Engineer: The target is Desac_0267, a bacterial protein of the UPF0235 family, and the site is a patch of strands and neighbouring loops. The binder is a helical minibinder of 83 residues.

Target sequence: MEWLLPTRTGYFLRIHVVPGAASNQIMGPHGDRLKIRIAAAPEKGAANKELLNYLAKCLGLPKNRLHLKSGAQDRVKVVEVVGLAPEVQERLQALWPSVSS

Starting binder: MSRAARMLDALTKKLFSAIERYGGRKSPRAEERRIIFEALKEQLAIIREDIESGSVSEEELLAQLRKLNRFLNSIIREAEAEQ

In silico complex, binder last:
Amino acid sequence: MEWLLPTRTGYFLRIHVVPGAASNQIMGPHGDRLKIRIAAAPEKGAANKELLNYLAKCLGLPKNRLHLKSGAQDRVKVVEVVGLAPEVQERLQALWPSVSS
Amino acid sequence: MSRAARMLDALTKKLFSAIERYGGRKSPRAEERRIIFEALKEQLAIIREDIESGSVSEEELLAQLRKLNRFLNSIIREAEAEQ
């Protein structure tokens, strides 16, 4: 899965955001990124805030463990998830389970 | 030299070639490319340490290297599409 990369301090998520949606929803892999619909106005700041809130909820992590690393003004974004514990990796993989091994 | 060591060497050369070719471009995704290139360098250094210590199986090392190679290919494809 090319949307999840481990780092020295945690993980990067490569994301394609679709703003202006009726509800927050992970749509699955789209190319090499995880496509996520975000229930926020198309303004970049509103979608960024809602994206981080939604991912924190999905992962069951405090919001301060998630940071927008790139793409503040772009639909294509990288979010950092801080922490290397195996539980964090399992939760990240569960965002969209792989079908192959 | 093991298969993992040979693949690591090849992937390291590929990464530094990509950094040279794409790392200086001004584009909307230039910042992402830089942070991903740095993360890939870090992961390859960890794999080199694991090879030298013998602490990780050959099959696990190869699986990690294949994953990193796919990630690097993704970054290269996106950079080439910006042309």

Analyst: The binder's second and third helices face the site, where the target's nonpolar Leu5, Phe12 and Val78 lie among charged residues such as Arg8, Arg14, Asp32 and Arg33. All structures here are modelled and all binding effects computed from them, not measured.

Engineer: What happens with P28N, I35V, F71K and I75Y?

Analyst: Binder Ile35, in helix 2, rests against target Phe12, Lys69 and Val78. Binder Phe71, in helix 3, covers target Glu2, Leu4, Leu5 and Arg14. The binder's Pro28 and Ile75 only graze the target. This mutant is predicted to weaken binding greatly. Valine reaches only target Phe12, and lysine trades the ring's packing for a backbone hydrogen bond to target Leu4. Lost nonpolar contact probably outweighs the tyrosine's new contact with target Arg14.

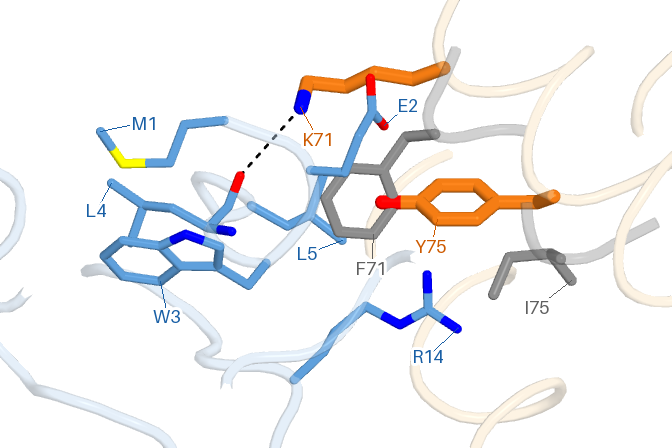
F71K and I75Y near target Glu2, Leu4, Leu5 and Arg14, with old side chains gray, new ones orange and target residues blue. Each close-up shows one of several predicted models, with close polar atoms joined by dashes; the discussion ignores those that don't recur across predictions.

Engineer: How about I35L, E42D, K67H and F71Y?

Analyst: Besides positions 35 and 71, this changes binder Glu42, salt-bridged to target Arg8, and Lys67, which skims the target's N-terminal stretch. The combination is predicted to weaken binding. Aspartate keeps the bridge and histidine hydrogen-bonds to target Leu4's backbone, but leucine swaps target Val78 for Ser70, and tyrosine loses target Leu4. Altered packing may be responsible, though no substitution is isolated.

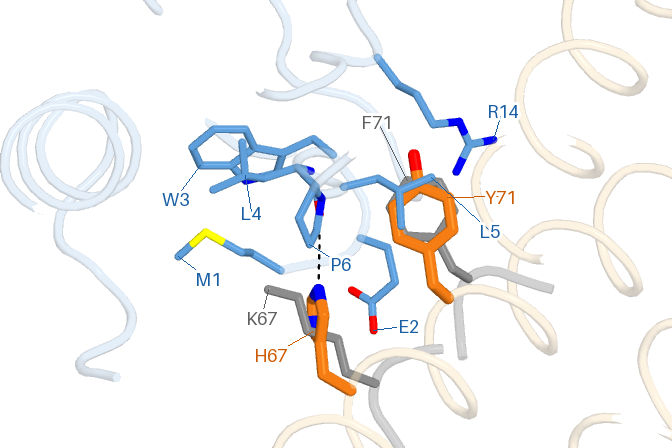
F71Y and K67H beside target Glu2, Leu4, Leu5 and Pro6.

Engineer: And R29A with F71W?

Analyst: Binder Arg29, in helix 2, pairs with target Asp74 and lies against Val76, while binder Phe71 covers the patch around target Leu5. These substitutions are predicted to weaken binding. Tryptophan adds target Trp3 and a backbone hydrogen bond to Leu4, but alanine makes no lasting contact. Either losing the arginine or accommodating a larger ring could be the cost.

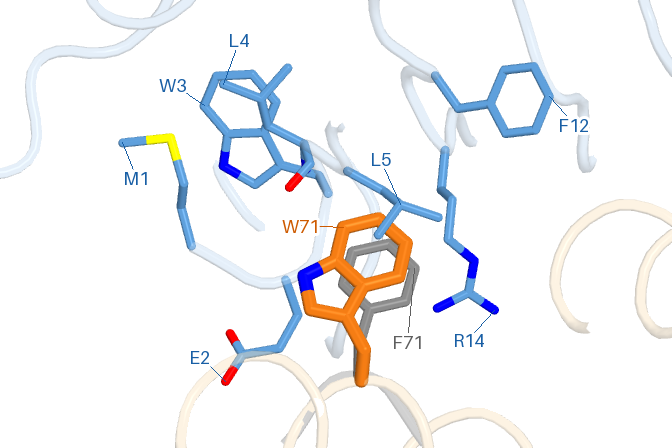
F71W among target Trp3, Leu4, Leu5 and Arg14.

Engineer: What do I35T, A39L, Q43I and F71D do?

Analyst: The binder's Ile35 and Ala39 meet target Phe12, its Gln43 meets target Pro6, and its Phe71 meets target Leu5 and Glu2. The set is predicted to weaken binding sharply, and no reliable bound arrangement emerges. Plausibly, two nonpolar contacts suffer from turning polar, especially with aspartate near the target's negative Glu2.

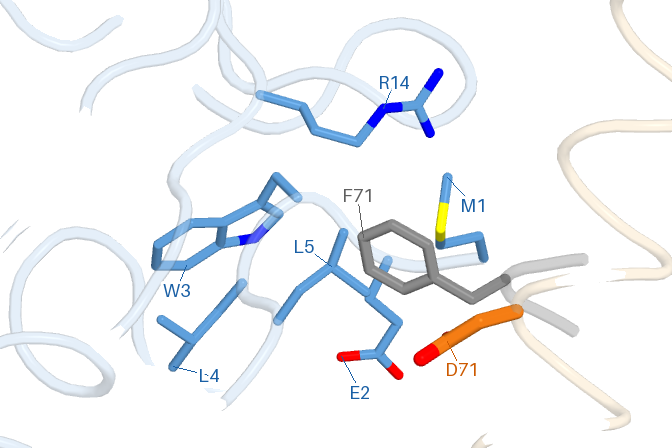
F71D with target Glu2, Leu4, Leu5 and Arg14.

Engineer: What about L40I and E78D?

Analyst: Binder Leu40 brushes target Leu5, and binder Glu78, in helix 3, forms salt bridges with target Arg14 and Arg33. The pair is predicted to weaken binding. Isoleucine loses the light contact. Aspartate keeps both bridges but sits near target Asp32, so repulsion might contribute, although the contacts leave the cause uncertain.

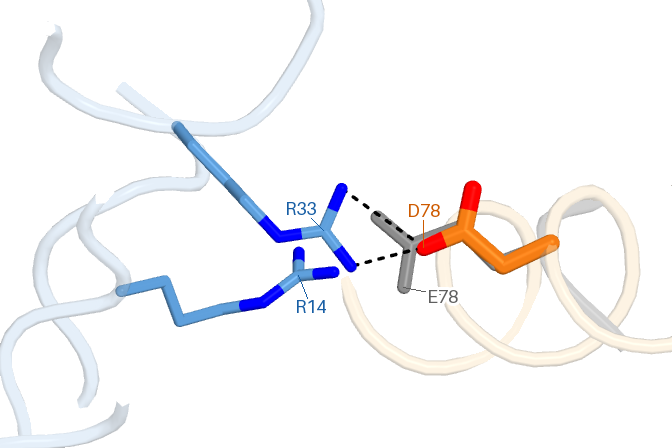
E78D facing target Arg14 and Arg33.

Engineer: How does the mutant with E42R, R70M, F71Y and E78V fare?

Analyst: Alongside Phe71, it replaces three salt-bridging binder residues: Glu42 pairs with target Arg8, Arg70 with target Glu2, and Glu78 with target Arg14 and Arg33. It is predicted to weaken binding severely, with the binder's placement left uncertain. Removing two acids from an arginine-rich interface probably spoils the charge match.

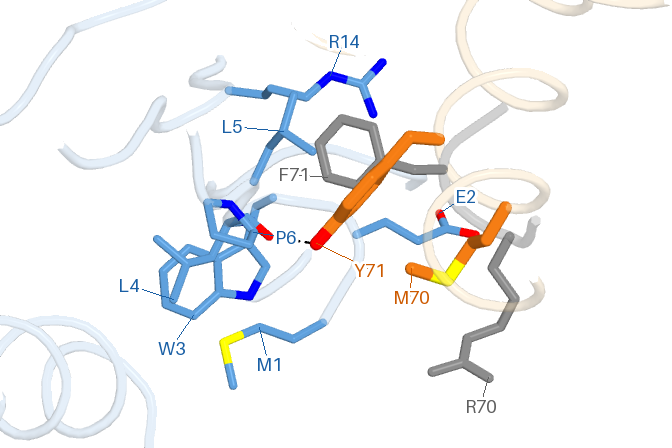
F71Y and R70M near target Glu2, Leu4 and Leu5.

Engineer: And A39I with L68V?

Analyst: Binder Ala39 sits against target Phe12, and binder Leu68 just reaches target Leu5. Together the changes are predicted to weaken binding. Isoleucine adds target Leu5 and Thr7, yet valine has no steady partner, binder Gln43 loses target Pro6, and binder Phe71 loses target Arg14. Branched bulk at position 39 may nudge the helices out of place.

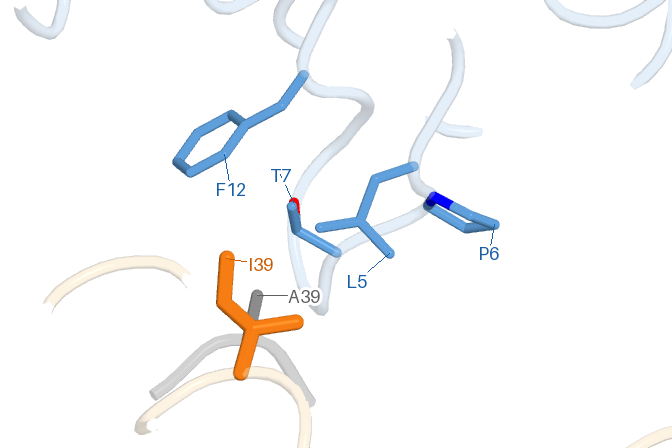
A39I beside target Leu5, Pro6, Thr7 and Phe12.

Engineer: What comes of R29F and L40F?

Analyst: Binder Arg29 contacts target Asp74 and Val76, while binder Leu40 grazes target Leu5. This mutant is predicted to weaken binding greatly. The ring at 29 keeps target Val76 but cannot form the salt bridge, and the ring at 40 finds no stable contact. The lost charge pair is a plausible cause, consistent with the mutant containing R29A.

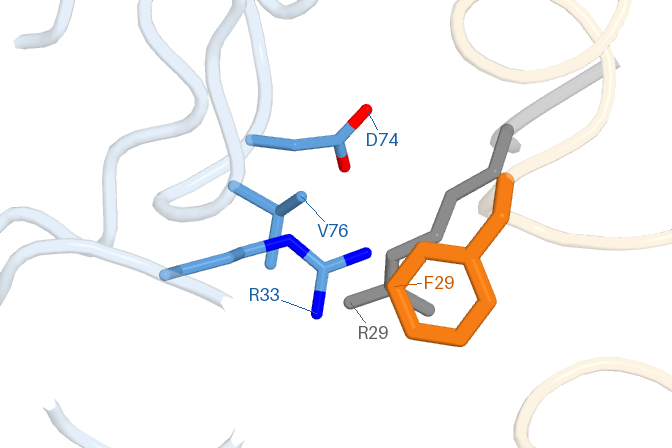
R29F with target Arg33, Asp74 and Val76.

Engineer: What about R70H and I75M?

Analyst: In helix 3, binder Arg70 pairs with target Glu2, and binder Ile75 skims target Arg14. Binding is predicted to stay about the same, so the starting design remains the running best. Both new side chains touch those partners only lightly, suggesting that this salt bridge is dispensable.

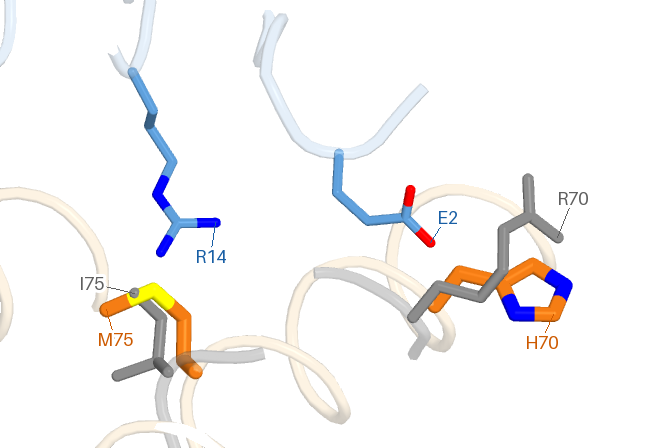
R70H and I75M near target Glu2 and Arg14.

Engineer: And I35L with S74I?

Analyst: Binder Ile35 contacts target Phe12, Lys69 and Val78. Binder Ser74, in helix 3, hydrogen-bonds to target Arg14 and Asp32. The pair is predicted to strengthen binding, and both substitutions enter the running best. Leucine keeps target Phe12 and Lys69, while isoleucine lies against target Glu2 and Asp32. Packing at 74 may be worth more than serine's hydrogen bonds, which compete with water, but neither change is tested alone. The gain comes despite binder Arg70 losing its bridge and binder Glu78 nearing target Asp32.

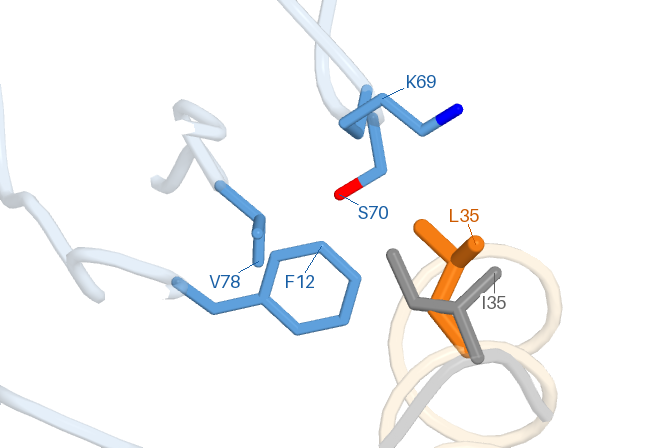
I35L among target Phe12, Lys69, Ser70 and Val78.

Engineer: From that design, what do L40F and E42R do?

Analyst: Binder Leu40 still brushes target Leu5, and binder Glu42 now hydrogen-bonds to target Arg8's backbone. The substitutions are predicted to weaken binding sharply. Phenylalanine settles against target Leu5, but the new arginine sits near target Arg8, and binder Ala39 and Gln43 lose target Phe12 and Pro6, respectively. Repulsion and crowding may both contribute.

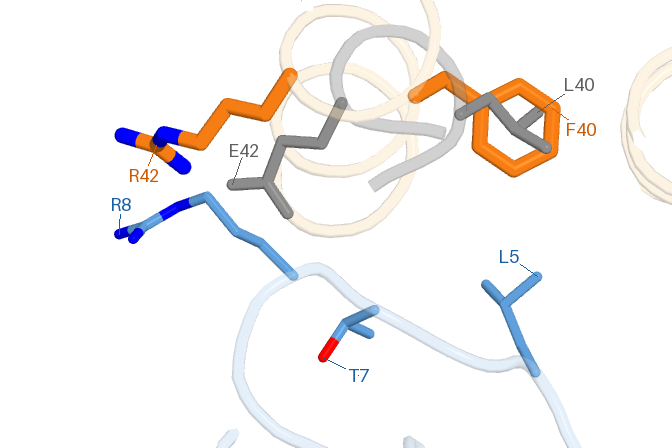
E42R and L40F beside target Leu5, Thr7 and Arg8.

Engineer: How about E32M, F71H, I74Q and E78Q?

Analyst: Binder Glu32, in helix 2, and Glu78 both pair with target Arg14 and Arg33, while binder Phe71 and Ile74 share target Glu2. This combination is predicted to weaken binding severely, and it yields no dependable model of the complex. Neutralising both partners of those arginines is a likely reason.

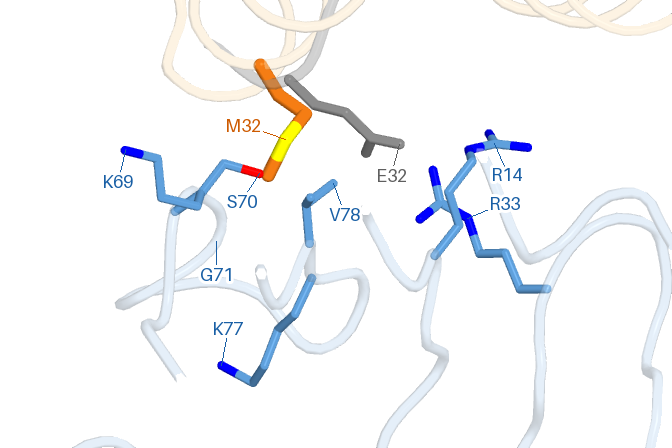
E32M laid onto the earlier design's pose, near target Arg14, Arg33 and Val78.

Engineer: And E32L with I74N?

Analyst: Binder Glu32 touches target Val78 as well as both arginines, and binder Ile74 meets target Glu2 and Asp32. This too is predicted to weaken binding greatly, with no trustworthy placement. Binder Glu78 remains, hinting that one acid is insufficient here, though lost packing at 74 could also matter.

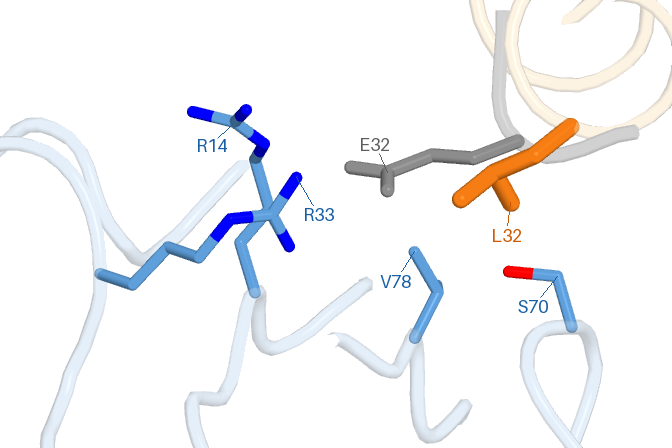
E32L superimposed on the earlier design's pose, with target Arg14, Arg33, Ser70 and Val78.

Engineer: What happens with E42D, F71V, I74T and E80K?

Analyst: Binder Glu42 meets target Arg8's backbone, binder Phe71 spans target Glu2, Leu5 and Arg14, and binder Ile74 spans target Glu2 and Asp32. Binder Glu80 has no steady partner. The mutant is predicted to weaken binding by a wide margin. Aspartate forms a salt bridge with target Arg8, but valine retains only target Glu2 and threonine only target Asp32. These smaller side chains probably leave helix 3 underpacked.

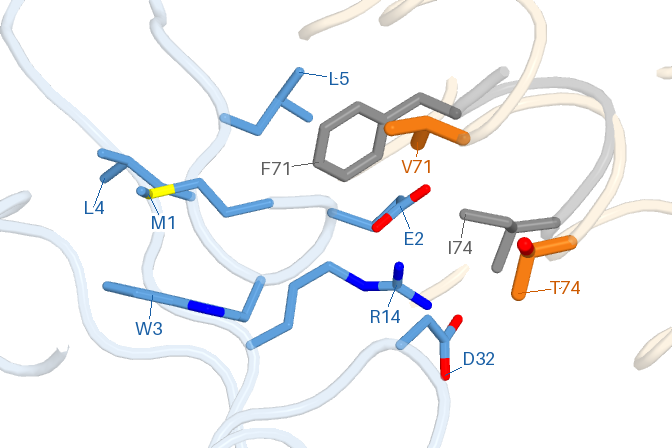
F71V and I74T near target Glu2, Leu5, Arg14 and Asp32.

Engineer: What about M7Y, E42D, Q64K and F71M?

Analyst: Binder Met7, in helix 1, and Gln64, in helix 3, make no lasting target contact, while Glu42 and Phe71 sit as just described. The set is predicted to strengthen binding, and all four join the running best. Aspartate packs against target Arg8 and forms a salt bridge with it. Long, flexible methionine preserves contact with target Glu2, Leu5 and Arg14. Gaining the bridge while keeping that coverage may explain the result, but E42D also appears in losing mutants, and the other two substitutions could act indirectly.

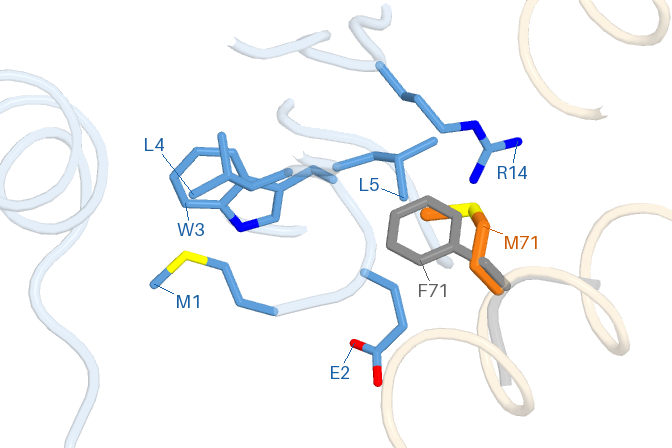
F71M among target Glu2, Leu4, Leu5 and Arg14.

Engineer: And L35F with Q43M?

Analyst: Binder Leu35 rests on target Phe12 and Lys69, and binder Gln43 on target Pro6. These changes are predicted to weaken binding greatly. Both positions keep their partners and methionine adds target Thr7, but binder Arg29 loses its bridge to target Asp74. The ring may shift helix 2, though the contacts hardly explain so large an effect.

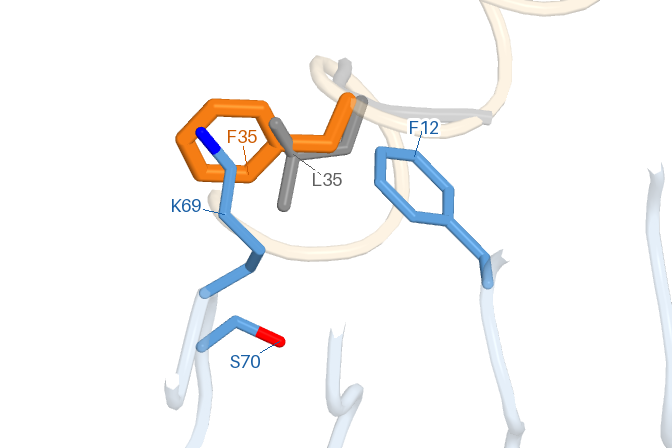
L35F beside target Phe12, Lys69 and Ser70.

Engineer: How do K13R, D42E, M71F and I74S fare?

Analyst: Binder Lys13 has no steady target contact, and binder Asp42 pairs with target Arg8. Binder Met71 and Ile74 together cover target Glu2, Leu5, Arg14 and Asp32. The mutant is predicted to weaken binding. Arginine finds no partner, phenylalanine adds target Leu4, and serine regains its hydrogen bonds, while glutamate trades the salt bridge for a backbone hydrogen bond. That trade and the reduced packing at 74 are plausible costs.

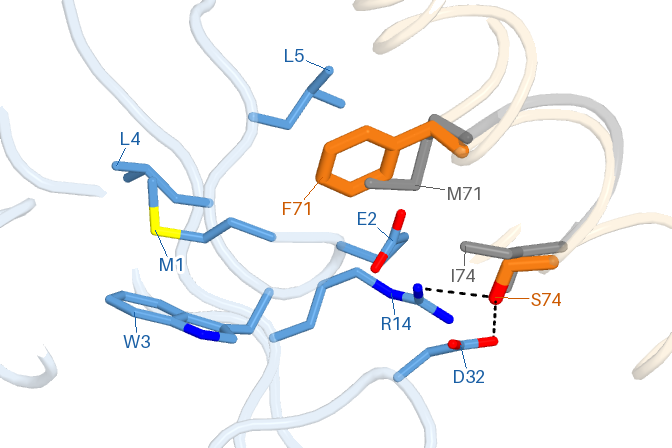
M71F and I74S with target Glu2, Leu5, Arg14 and Asp32.

Engineer: Which design is best overall, and what does this target want?

Analyst: The best carries M7Y, I35L, E42D, Q64K, F71M and S74I. Together they are predicted to strengthen binding over the start, with a confidently modelled interface.

Final binder: MSRAARYLDALTKKLFSAIERYGGRKSPRAEERRLIFEALKDQLAIIREDIESGSVSEEELLAKLRKLNRMLNIIIREAEAEQ

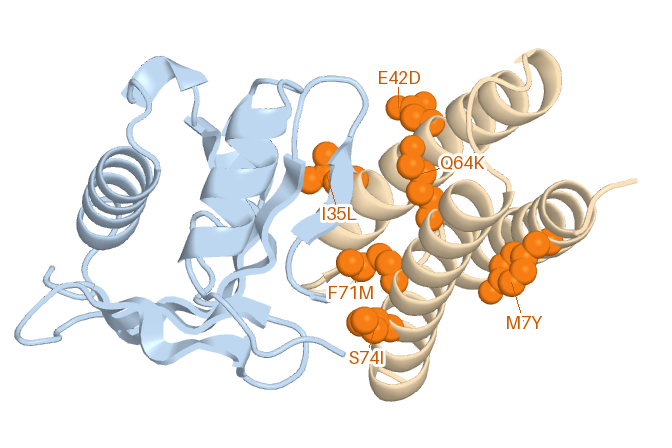
The whole final complex, with the target pale blue, the binder pale orange and side chains that differ from the start as orange spheres.

Analyst: The predictions favor acids facing the target's arginines: binder Glu32 and Glu78 for target Arg14 and Arg33, and binder Asp42 for target Arg8. They also favor keeping binder Arg29 opposite target Asp74. For packing, they favor leucine at binder position 35 and a small alanine at 39 against target Phe12, a long nonpolar side chain such as methionine at 71 reaching target Leu5 and Arg14, and isoleucine at 74.

Because the substitutions come in groups, these preferences are inferences. On that evidence, avoid removing or reversing the binder's acidic charges, placing short or charged residues at 71, and adding bulk at 35, 39 or 40.